Student: The target is a putative amidophosphoribosyl-transferase from Flavobacteriaceae: MHQEQHICTKCHHNLPFTDFHKYPKNPVIDTFYGRVAIKNATALFHYKKNGMVQQLLHQLKYKGRQEVGDILGKLLGQQLQNEASYSSVDFIIPVPLHKKRFRKRGYNQVTTFGLQLANHLNAIYLEDILIKVNNTKTQAFKKRAARWLTTQHSFEITDTEKLANTHILLVDDVITTGATLEACANALKKIPNITISVATMSIAS

The starting design is a 77-residue minibinder: NPRLAAIEEAGRKILEALRRAKAEGNKELALQLIRQAGEVKFSLYKLWMEDPSVSPEEFERVREIFLEAFEVFDELQ

Backbone model:
């Protein structure tokens, strides 16, 4: 949990920030053009094979280092809290981890990232809105049980109609082709009059 | 609902202050005000999720205050 406190100034200066949050037209939003309507999109870092970001994400995904999500969520949250385009976000929803992987891993790797973003944007983090049954399908809502979290409490939401007319931020660790995020966005668009934006820890080109 | 009325009053005061900050070009104050608006908006959403007596119409009416605040902030930036 203390790795952020030990990140040296030199390491911070070498992090491959995209700064895409400053630009309405950027490679992340371009991924969705002609596929699904996304209002805003950003990624914190460029992802390079064998780079520092790959190492951080490996620690998060496979070594249980959930403080990486806290660190990355704080960094992106600080960027987004000053942007009007993201300050209107009402809810943050993670791309679901497949049920089989959740059993093995014991956590969703985006949870701490999403919770930090929710704190910085004064938004509500909602888990269990989307489920994933296999790699080629994203399932519709869990109609009877959606759970939202704060840093101190959890609550259950039994009426997803309360999400209508709101702005959702979908979050994930890496965007590549955008196919998973597109499937999640399409599932969410079954909610009336919803606006969807995207934020990821990284973009792989 | 007295919790909703308090949230609405707080939101309206923040919006009024934000309009003044915009008129003065005071970006630093506007940033402080929009952060306060976000905290009050979070209270609105918490109330909306927890209290079934709040109607959709009441929620949307109060939510519009915060949408306008974010628009005023954006115009200043």
């Amino acid at each position: 949990m203390h790795q952020e406190q030990h990140i040296c100034t030199k390491c911070h200066h070498n992090l491959p920030f995209t700064d895409f949050h400053k630009y309405p037209k950027n490679p992340v939003i371009d991924t969705f053009y002609g596929r699904v309507a996304i209002k805003n999109a950003t990624a914190l870092f460029h992802y390079k094979k064998n780079g520092m970001v790959q190492q951080l994400l490996h620690q998060l995904k496979y070594k249980g280092r959930q403080e990486v999500g806290d660190i990355l969520g704080k960094l992106l949250g600080q960027q987004l809290q000053n942007e009007a385009s993201y300050s209107s976000v009402d809810f943050i929803i993670p791309v679901p981890l497949h049920k089989k992987r959740f059993r093995k891993r014991g956590y969703n790797q985006v949870t701490t990232f999403g919770l930090q973003l929710a704190n910085h944007l004064n938004a509500i983090y909602l888990e269990d809105i989307l489920i994933k049954v296999n790699n080629t399908k994203t399932q519709a809502f869990k109609k009877r049980a959606a759970r939202w979290l704060t840093t101190q409490h959890s609550f259950e939401i039994t009426d997803t109609e309360k999400l209508a007319n709101t702005h959702i931020l979908l979050v994930d660790d890496v965007i590549t082709t955008g196919a998973t995020l597109e499937a999640c966005a399409n599932a969410l668009k079954k909610i009336p009059n919803i606006t969807i934006s995207v934020a990821t820890m990284s973009i792989a080109s | 609902n007295p919790r909703l009325a308090a949230i609405e009053e707080a939101g309206r005061k923040i919006l009024e202050a934000l309009r003044r900050a915009k008129a003065e070009g005071n970006k630093e104050l506007a940033l402080q005000l929009i952060r306060q608006a976000g905290e009050v908006k979070f209270s609105l959403y918490k109330l909306w999720m927890e209290d079934p007596s709040v109607s959709p119409e009441e929620f949307e009416r109060v939510r519009e205050i915060f949408l306008e605040a974010f628009e005023v902030f954006d115009e200043l930036q």

How does it sit on the target?

Tutor: Every structure and binding effect we discuss is inferred by computation, not measured. The binder uses its second and third helices. Its Lys41 and Arg63 form salt bridges with target Asp90, to which its Tyr45 also hydrogen-bonds. Binder Phe42, Tyr45 and Met49 cover a hydrophobic patch made of target Phe91, Ile124, Trp148 and Ile157. On one side, binder Trp48 holds target Lys162; on the other, binder Leu31, Arg35, Phe70, Phe73 and Asp74 line the target's stretch from Asn82 to Ser88. We call the best design so far the template.

Student: My colleague thinks the M49D mutant binds more poorly than the starting design. Is that true?

Tutor: Yes, binding is predicted to weaken. Met49, on helix 2, rests against target Phe91, Trp148 and Ile157, whereas the mutant has no reliable pose. A short, charged aspartate probably loses water in that greasy patch without getting anything in return.

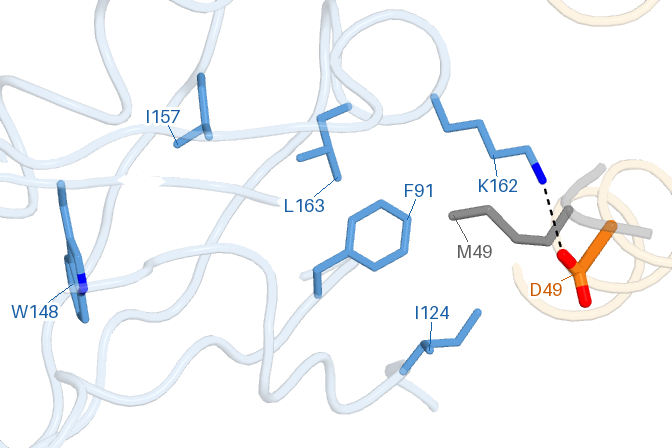
M49D near target Phe91, Trp148 and Ile157, with the old side chain gray, the new one orange and target residues blue. Each close-up shows one of several predicted models, with close polar atoms joined by dashes; the description keeps to bonds found in a majority of the models.

Student: Suppose R35Y/R63K is introduced. What happens to binding?

Tutor: It is expected to weaken. In the template, Arg35 hydrogen-bonds to target Asn82, while Arg63 reaches both target Asp90 and the backbone of Asn165. The mutant cannot be placed with confidence. Lysine keeps the charge but may not span two partners as arginine's broad tip does, though either mutation could be responsible.

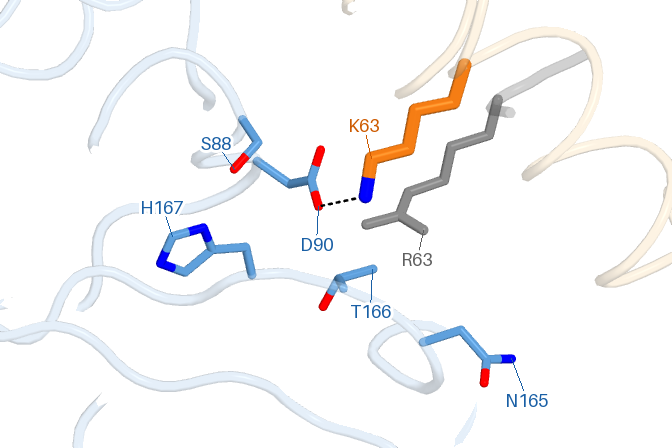
R63K near target Asp90 and Asn165.

Student: Does W48E/F70N strengthen or weaken the complex?

Tutor: It weakens the modelled complex. Binder Trp48 lies against target Lys162 and hydrogen-bonds to it, and Phe70 on helix 3 covers target Ser87 and Ser88. No dependable pose emerges with the replacements. Trading two broad rings for smaller polar groups plausibly costs packing.

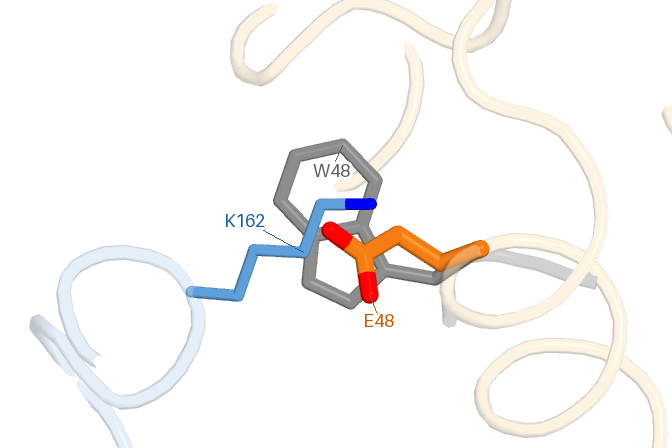
W48E beside target Lys162, with the mutant laid onto the template's pose.

Student: My colleague expects K46R to bind more poorly than the template. Do you agree?

Tutor: No, predicted binding is comparable, and the template stays. Binder Lys46 leans on target Trp148, while arginine only grazes Ile124. Binder Lys41 gains contact with target Asn122, but Leu31, Arg35 and Phe73 lose their contacts with target Asn82 and Ala84. Exchanging one long, positive side chain for another seems to offer nothing here.

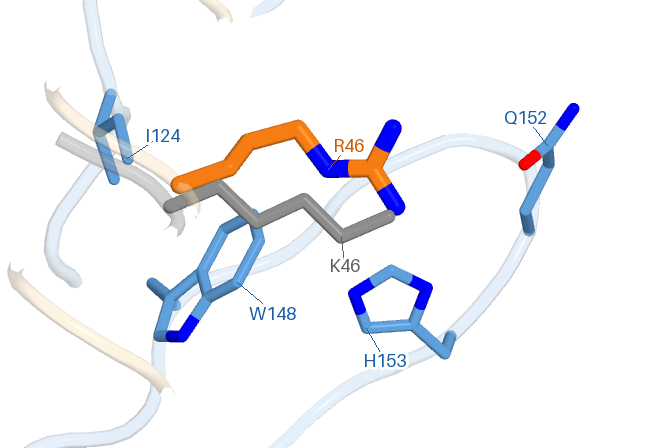
K46R near target Ile124 and Trp148.

Student: What would happen with I34F/F73Y?

Tutor: Predicted binding improves greatly, and this mutant becomes the template. Ile34 has no stable target contact, but Phe34 lies against target Asn122, with a backbone hydrogen bond as well. Phe73 touches target Ala84, whereas Tyr73, with its added hydroxyl, hydrogen-bonds to Asn82. The pose shifts too: binder Leu31 and Arg35 release Asn82, and Lys41 trades the backbone of target Ser87 for that of Asn122. Neither mutation can be credited alone.

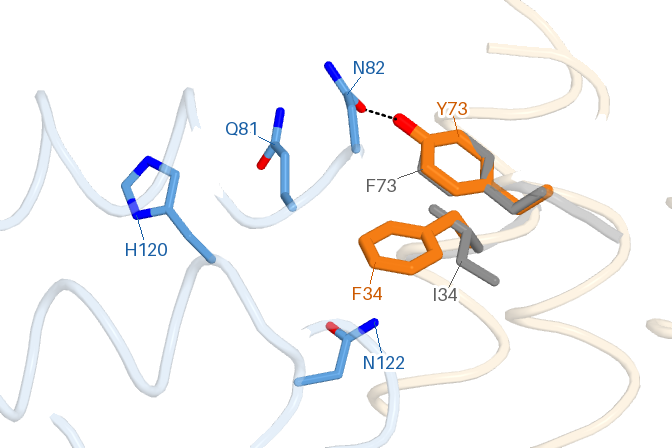
I34F/F73Y near target Asn82 and Asn122, with the old binder laid onto the new pose.

Student: Does K41Y/Y45N make the complex stronger or weaker?

Tutor: Much weaker, by prediction. In the template, Lys41 hydrogen-bonds to the backbone of target Val89 and Asn122, and Tyr45 bonds to target Asp90 while covering Phe91, Ile124 and Trp148. The mutant has no trustworthy pose. A rigid ring may fit badly where slender lysine reaches the backbone, and asparagine may be too polar for the patch.

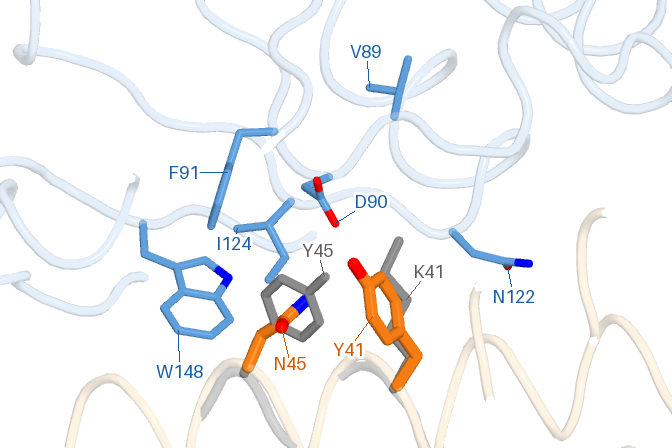
K41Y/Y45N near target Val89, Asp90 and Phe91, with the mutant laid onto the template's pose.

Student: Is Y45F/D74E a poorer binder, as my colleague suspects?

Tutor: No, it is predicted to bind far more strongly, and both mutations are carried forward. Phe45 gives up the hydrogen bond to target Asp90 and the contact with Trp148, yet still sits against Asp90, Phe91 and Ile124. Glu74 touches target Ala84 as Asp74 does, without the bond to Ser87. The binder also shifts, moving Phe34 from target Asn122 to Asn82 and Ala84. Better overall seating may outweigh the lost hydrogen bonds.

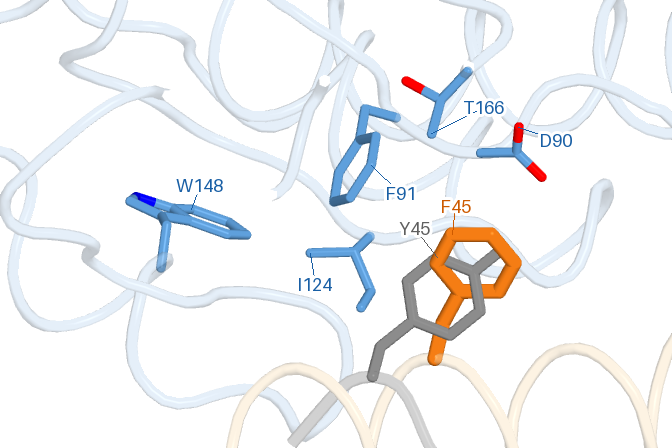
Y45F near target Asp90, Phe91 and Ile124.

Student: Suppose we add F42Y/W48Y. How does binding respond?

Tutor: It falls sharply in the prediction. Binder Phe42 contacts target Asn122, Ala123, Ile124, Gln152 and His153, of which Tyr42 keeps only Asn122. Tyr48 stays against target Lys162 but lacks tryptophan's hydrogen bond to that residue's backbone. Both positions lose something, so even swaps among aromatic residues can be costly together.

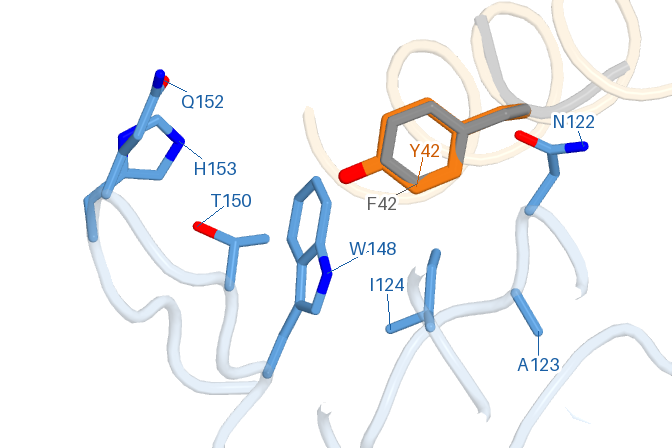
F42Y near target Asn122, Ala123 and Ile124.

Student: Does K41Y/E74V strengthen or weaken binding?

Tutor: It greatly weakens computed binding. The template's Lys41 pairs with target Asp90 and bonds to the backbone of Ser87 and Val89, while its Glu74 touches target Ala84. No convincing pose remains. Both mutants containing K41Y fare very badly, which suggests that the charged amine matters, although neither tests it alone.

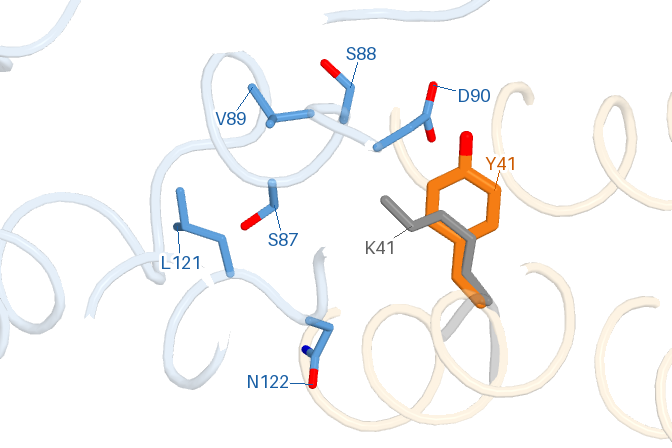
K41Y near target Ser87, Val89 and Asp90, with the mutant laid onto the template's pose.

Student: My colleague thinks K46W/E60H binds less well. What is your opinion?

Tutor: The prediction agrees with your colleague. Binder Lys46 touches target Phe155, and tryptophan adds Trp148 and His153. Binder Glu60 only brushes target Ala164 and Asn165, whereas histidine bonds to the backbone of the first and rests on the second. Lys41 loses its bond to target Ser87, but the contacts mostly grow and do not readily explain the decline.

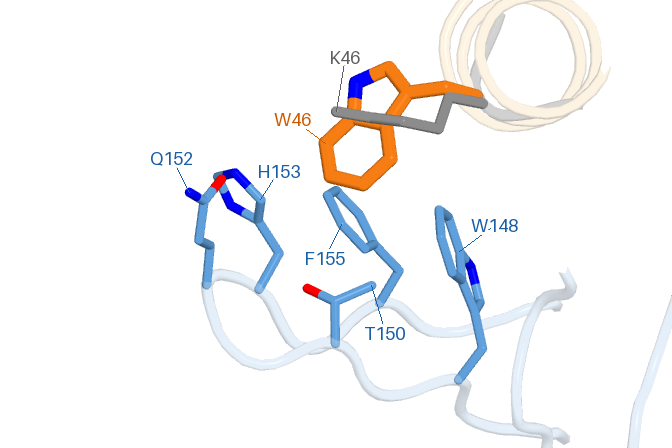
K46W near target Trp148, His153 and Phe155.

Student: And if F45T is introduced?

Tutor: Binding is expected to improve, and this becomes the template. Thr45 keeps phenylalanine's contacts with target Phe91 and Ile124 but no longer presses on Asp90. Elsewhere, binder Phe59 meets target Thr166, Glu60 hydrogen-bonds to target Asn165, and Lys41 settles against target Ser88 while losing its bond to Ser87. The small, branched side chain may let neighboring residues come closer.

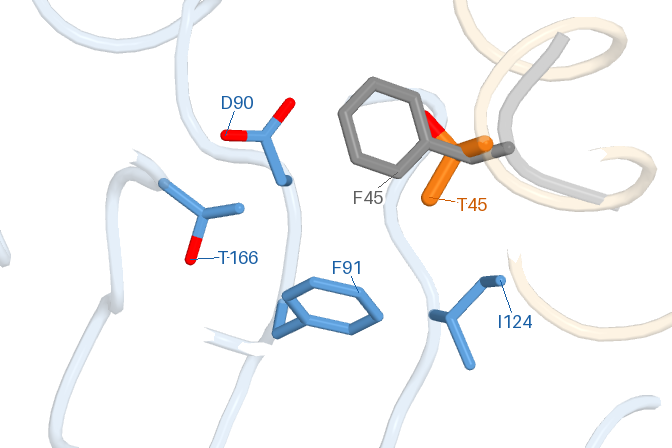
F45T near target Asp90, Phe91 and Ile124.

Student: Is the complex stronger or weaker with L31S/K41H?

Tutor: Weaker, as modelled. Leu31 touches target Asn82, while serine finds no lasting partner. His41 hydrogen-bonds to target Asp90, but lacks lysine's salt bridge and its contacts with Ser88 and Val89. Binder Tyr73 also loses its bond to Asn82. Histidine, shorter and mostly neutral, is probably an incomplete substitute, though Ser31 may share the blame.

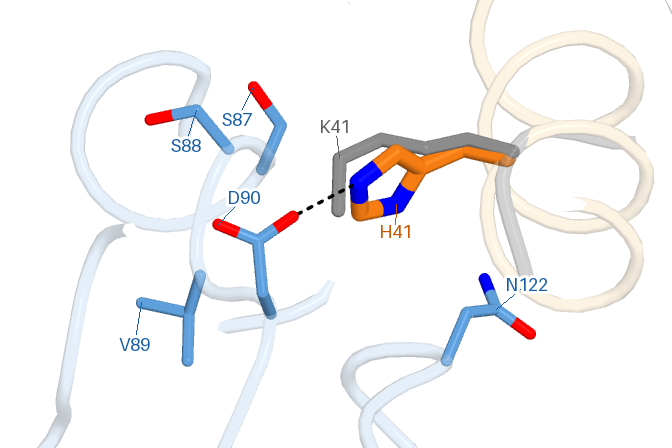
K41H near target Ser88, Val89 and Asp90.

Student: Does F42Y/E74F bind more poorly, as my colleague believes?

Tutor: No, computed binding is about the same, so the template is unchanged. Tyr42 keeps phenylalanine's contacts with target Asn122, Ala123 and Ile124. Where Glu74 touches only target Ala84, Phe74 also reaches Asn82, Glu83 and Ser87. However, binder Leu31 and Phe34 lose contacts on that same stretch, so the new ring may simply replace existing packing. Tyrosine at 42 appears tolerable in this setting.

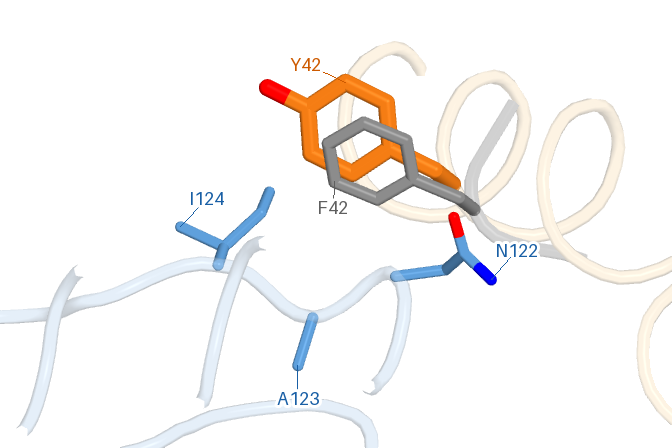
F42Y beside target Asn122, Ala123 and Ile124.

Student: Suppose the binder carries K46M/D51Q. What then?

Tutor: Little change is predicted, and neither mutation is kept. Lys46 now only skims target Ile124 and Trp148, and methionine settles against Ile124. Binder position 51, in a loop, hardly reaches target Lys162 as either aspartate or glutamine. Both positions seem peripheral.

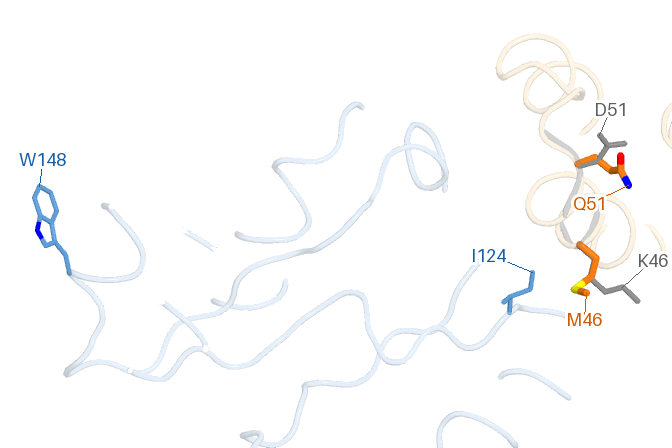
K46M/D51Q with target Ile124 and Trp148.

Student: Does F34Q/R63N strengthen or weaken the complex?

Tutor: It weakens the predicted complex severely. Binder Phe34 covers target Asn82, Ala84 and Ser87, whereas glutamine offers only a hydrogen bond to Ser87. Arg63 pairs with target Asp90 and bonds to the Ser88 backbone, but short, neutral asparagine scarcely reaches Asp90. Lost packing and lost charge pairing probably both contribute.

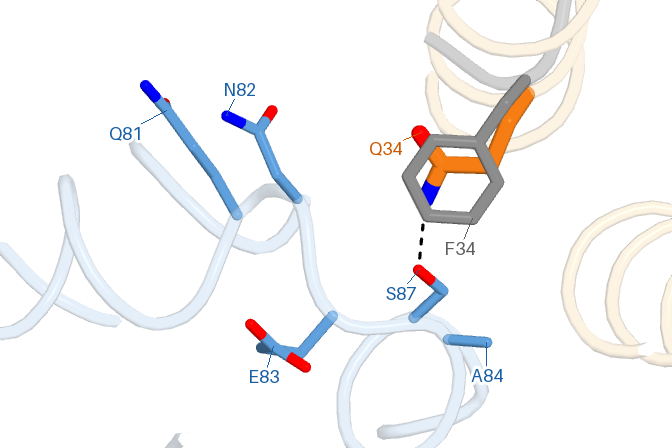
F34Q near target Asn82, Ala84 and Ser87.

Student: My colleague expects poorer binding from R63Y/Y73F. Is that so?

Tutor: Yes, according to the prediction. Tyr63 still touches target Asp90 and hydrogen-bonds to it, but arginine's salt bridge and its bond to target Ser88 are gone. Phe73, lacking the hydroxyl, loses tyrosine's bond to the backbone of target Asn82. Binder Leu67 also leaves Ser88. Either mutation could account for the decline.

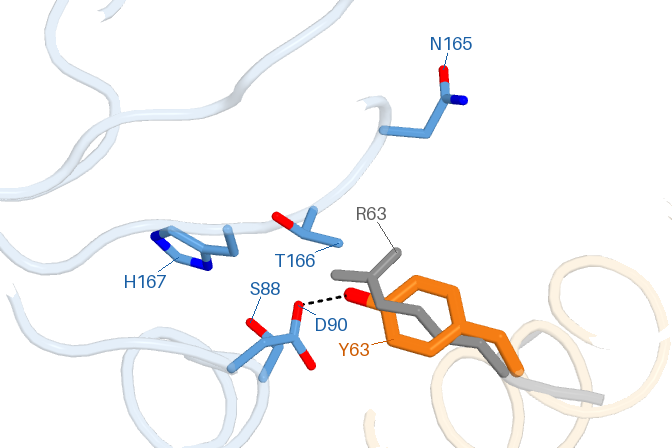
R63Y near target Ser88 and Asp90.

Student: Which design is best overall?

Tutor: The template carrying I34F/Y45T/F73Y/D74E, which has a confidently modelled interface and is predicted to bind far better than the start. Its sequence is: NPRLAAIEEAGRKILEALRRAKAEGNKELALQLFRQAGEVKFSLTKLWMEDPSVSPEEFERVREIFLEAFEVYEELQ

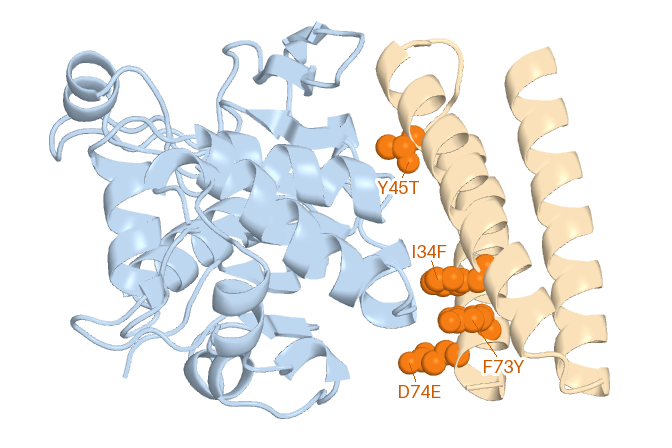
The whole final complex, with the target pale blue, the binder pale orange and the side chains that differ from the start as orange spheres.

Student: So what does this target want from a binder?

Tutor: The predictions favor long, positive side chains, Lys41 and Arg63, that pair with target Asp90 and hydrogen-bond to the backbone nearby. Over the target's Phe91, Ile124 and Ile157 patch, they favor a ring at binder position 42, a small threonine at 45 and hydrophobic Met49, with Trp48 holding target Lys162 alongside. Along target Asn82 to Ser88, the favored set is Phe34 and Phe70 for packing and Tyr73 for a hydrogen bond, while position 74 seems more permissive. Much of this rests on paired mutations, so individual roles remain inferences.

The predictions argue against aspartate at 49, neutral replacements at 41 or 63, and smaller polar residues in place of the rings at 34, 48 and 70. They also caution against adding bulk at the edges just to gain contacts, since a mutant can touch more of the target without any better predicted binding.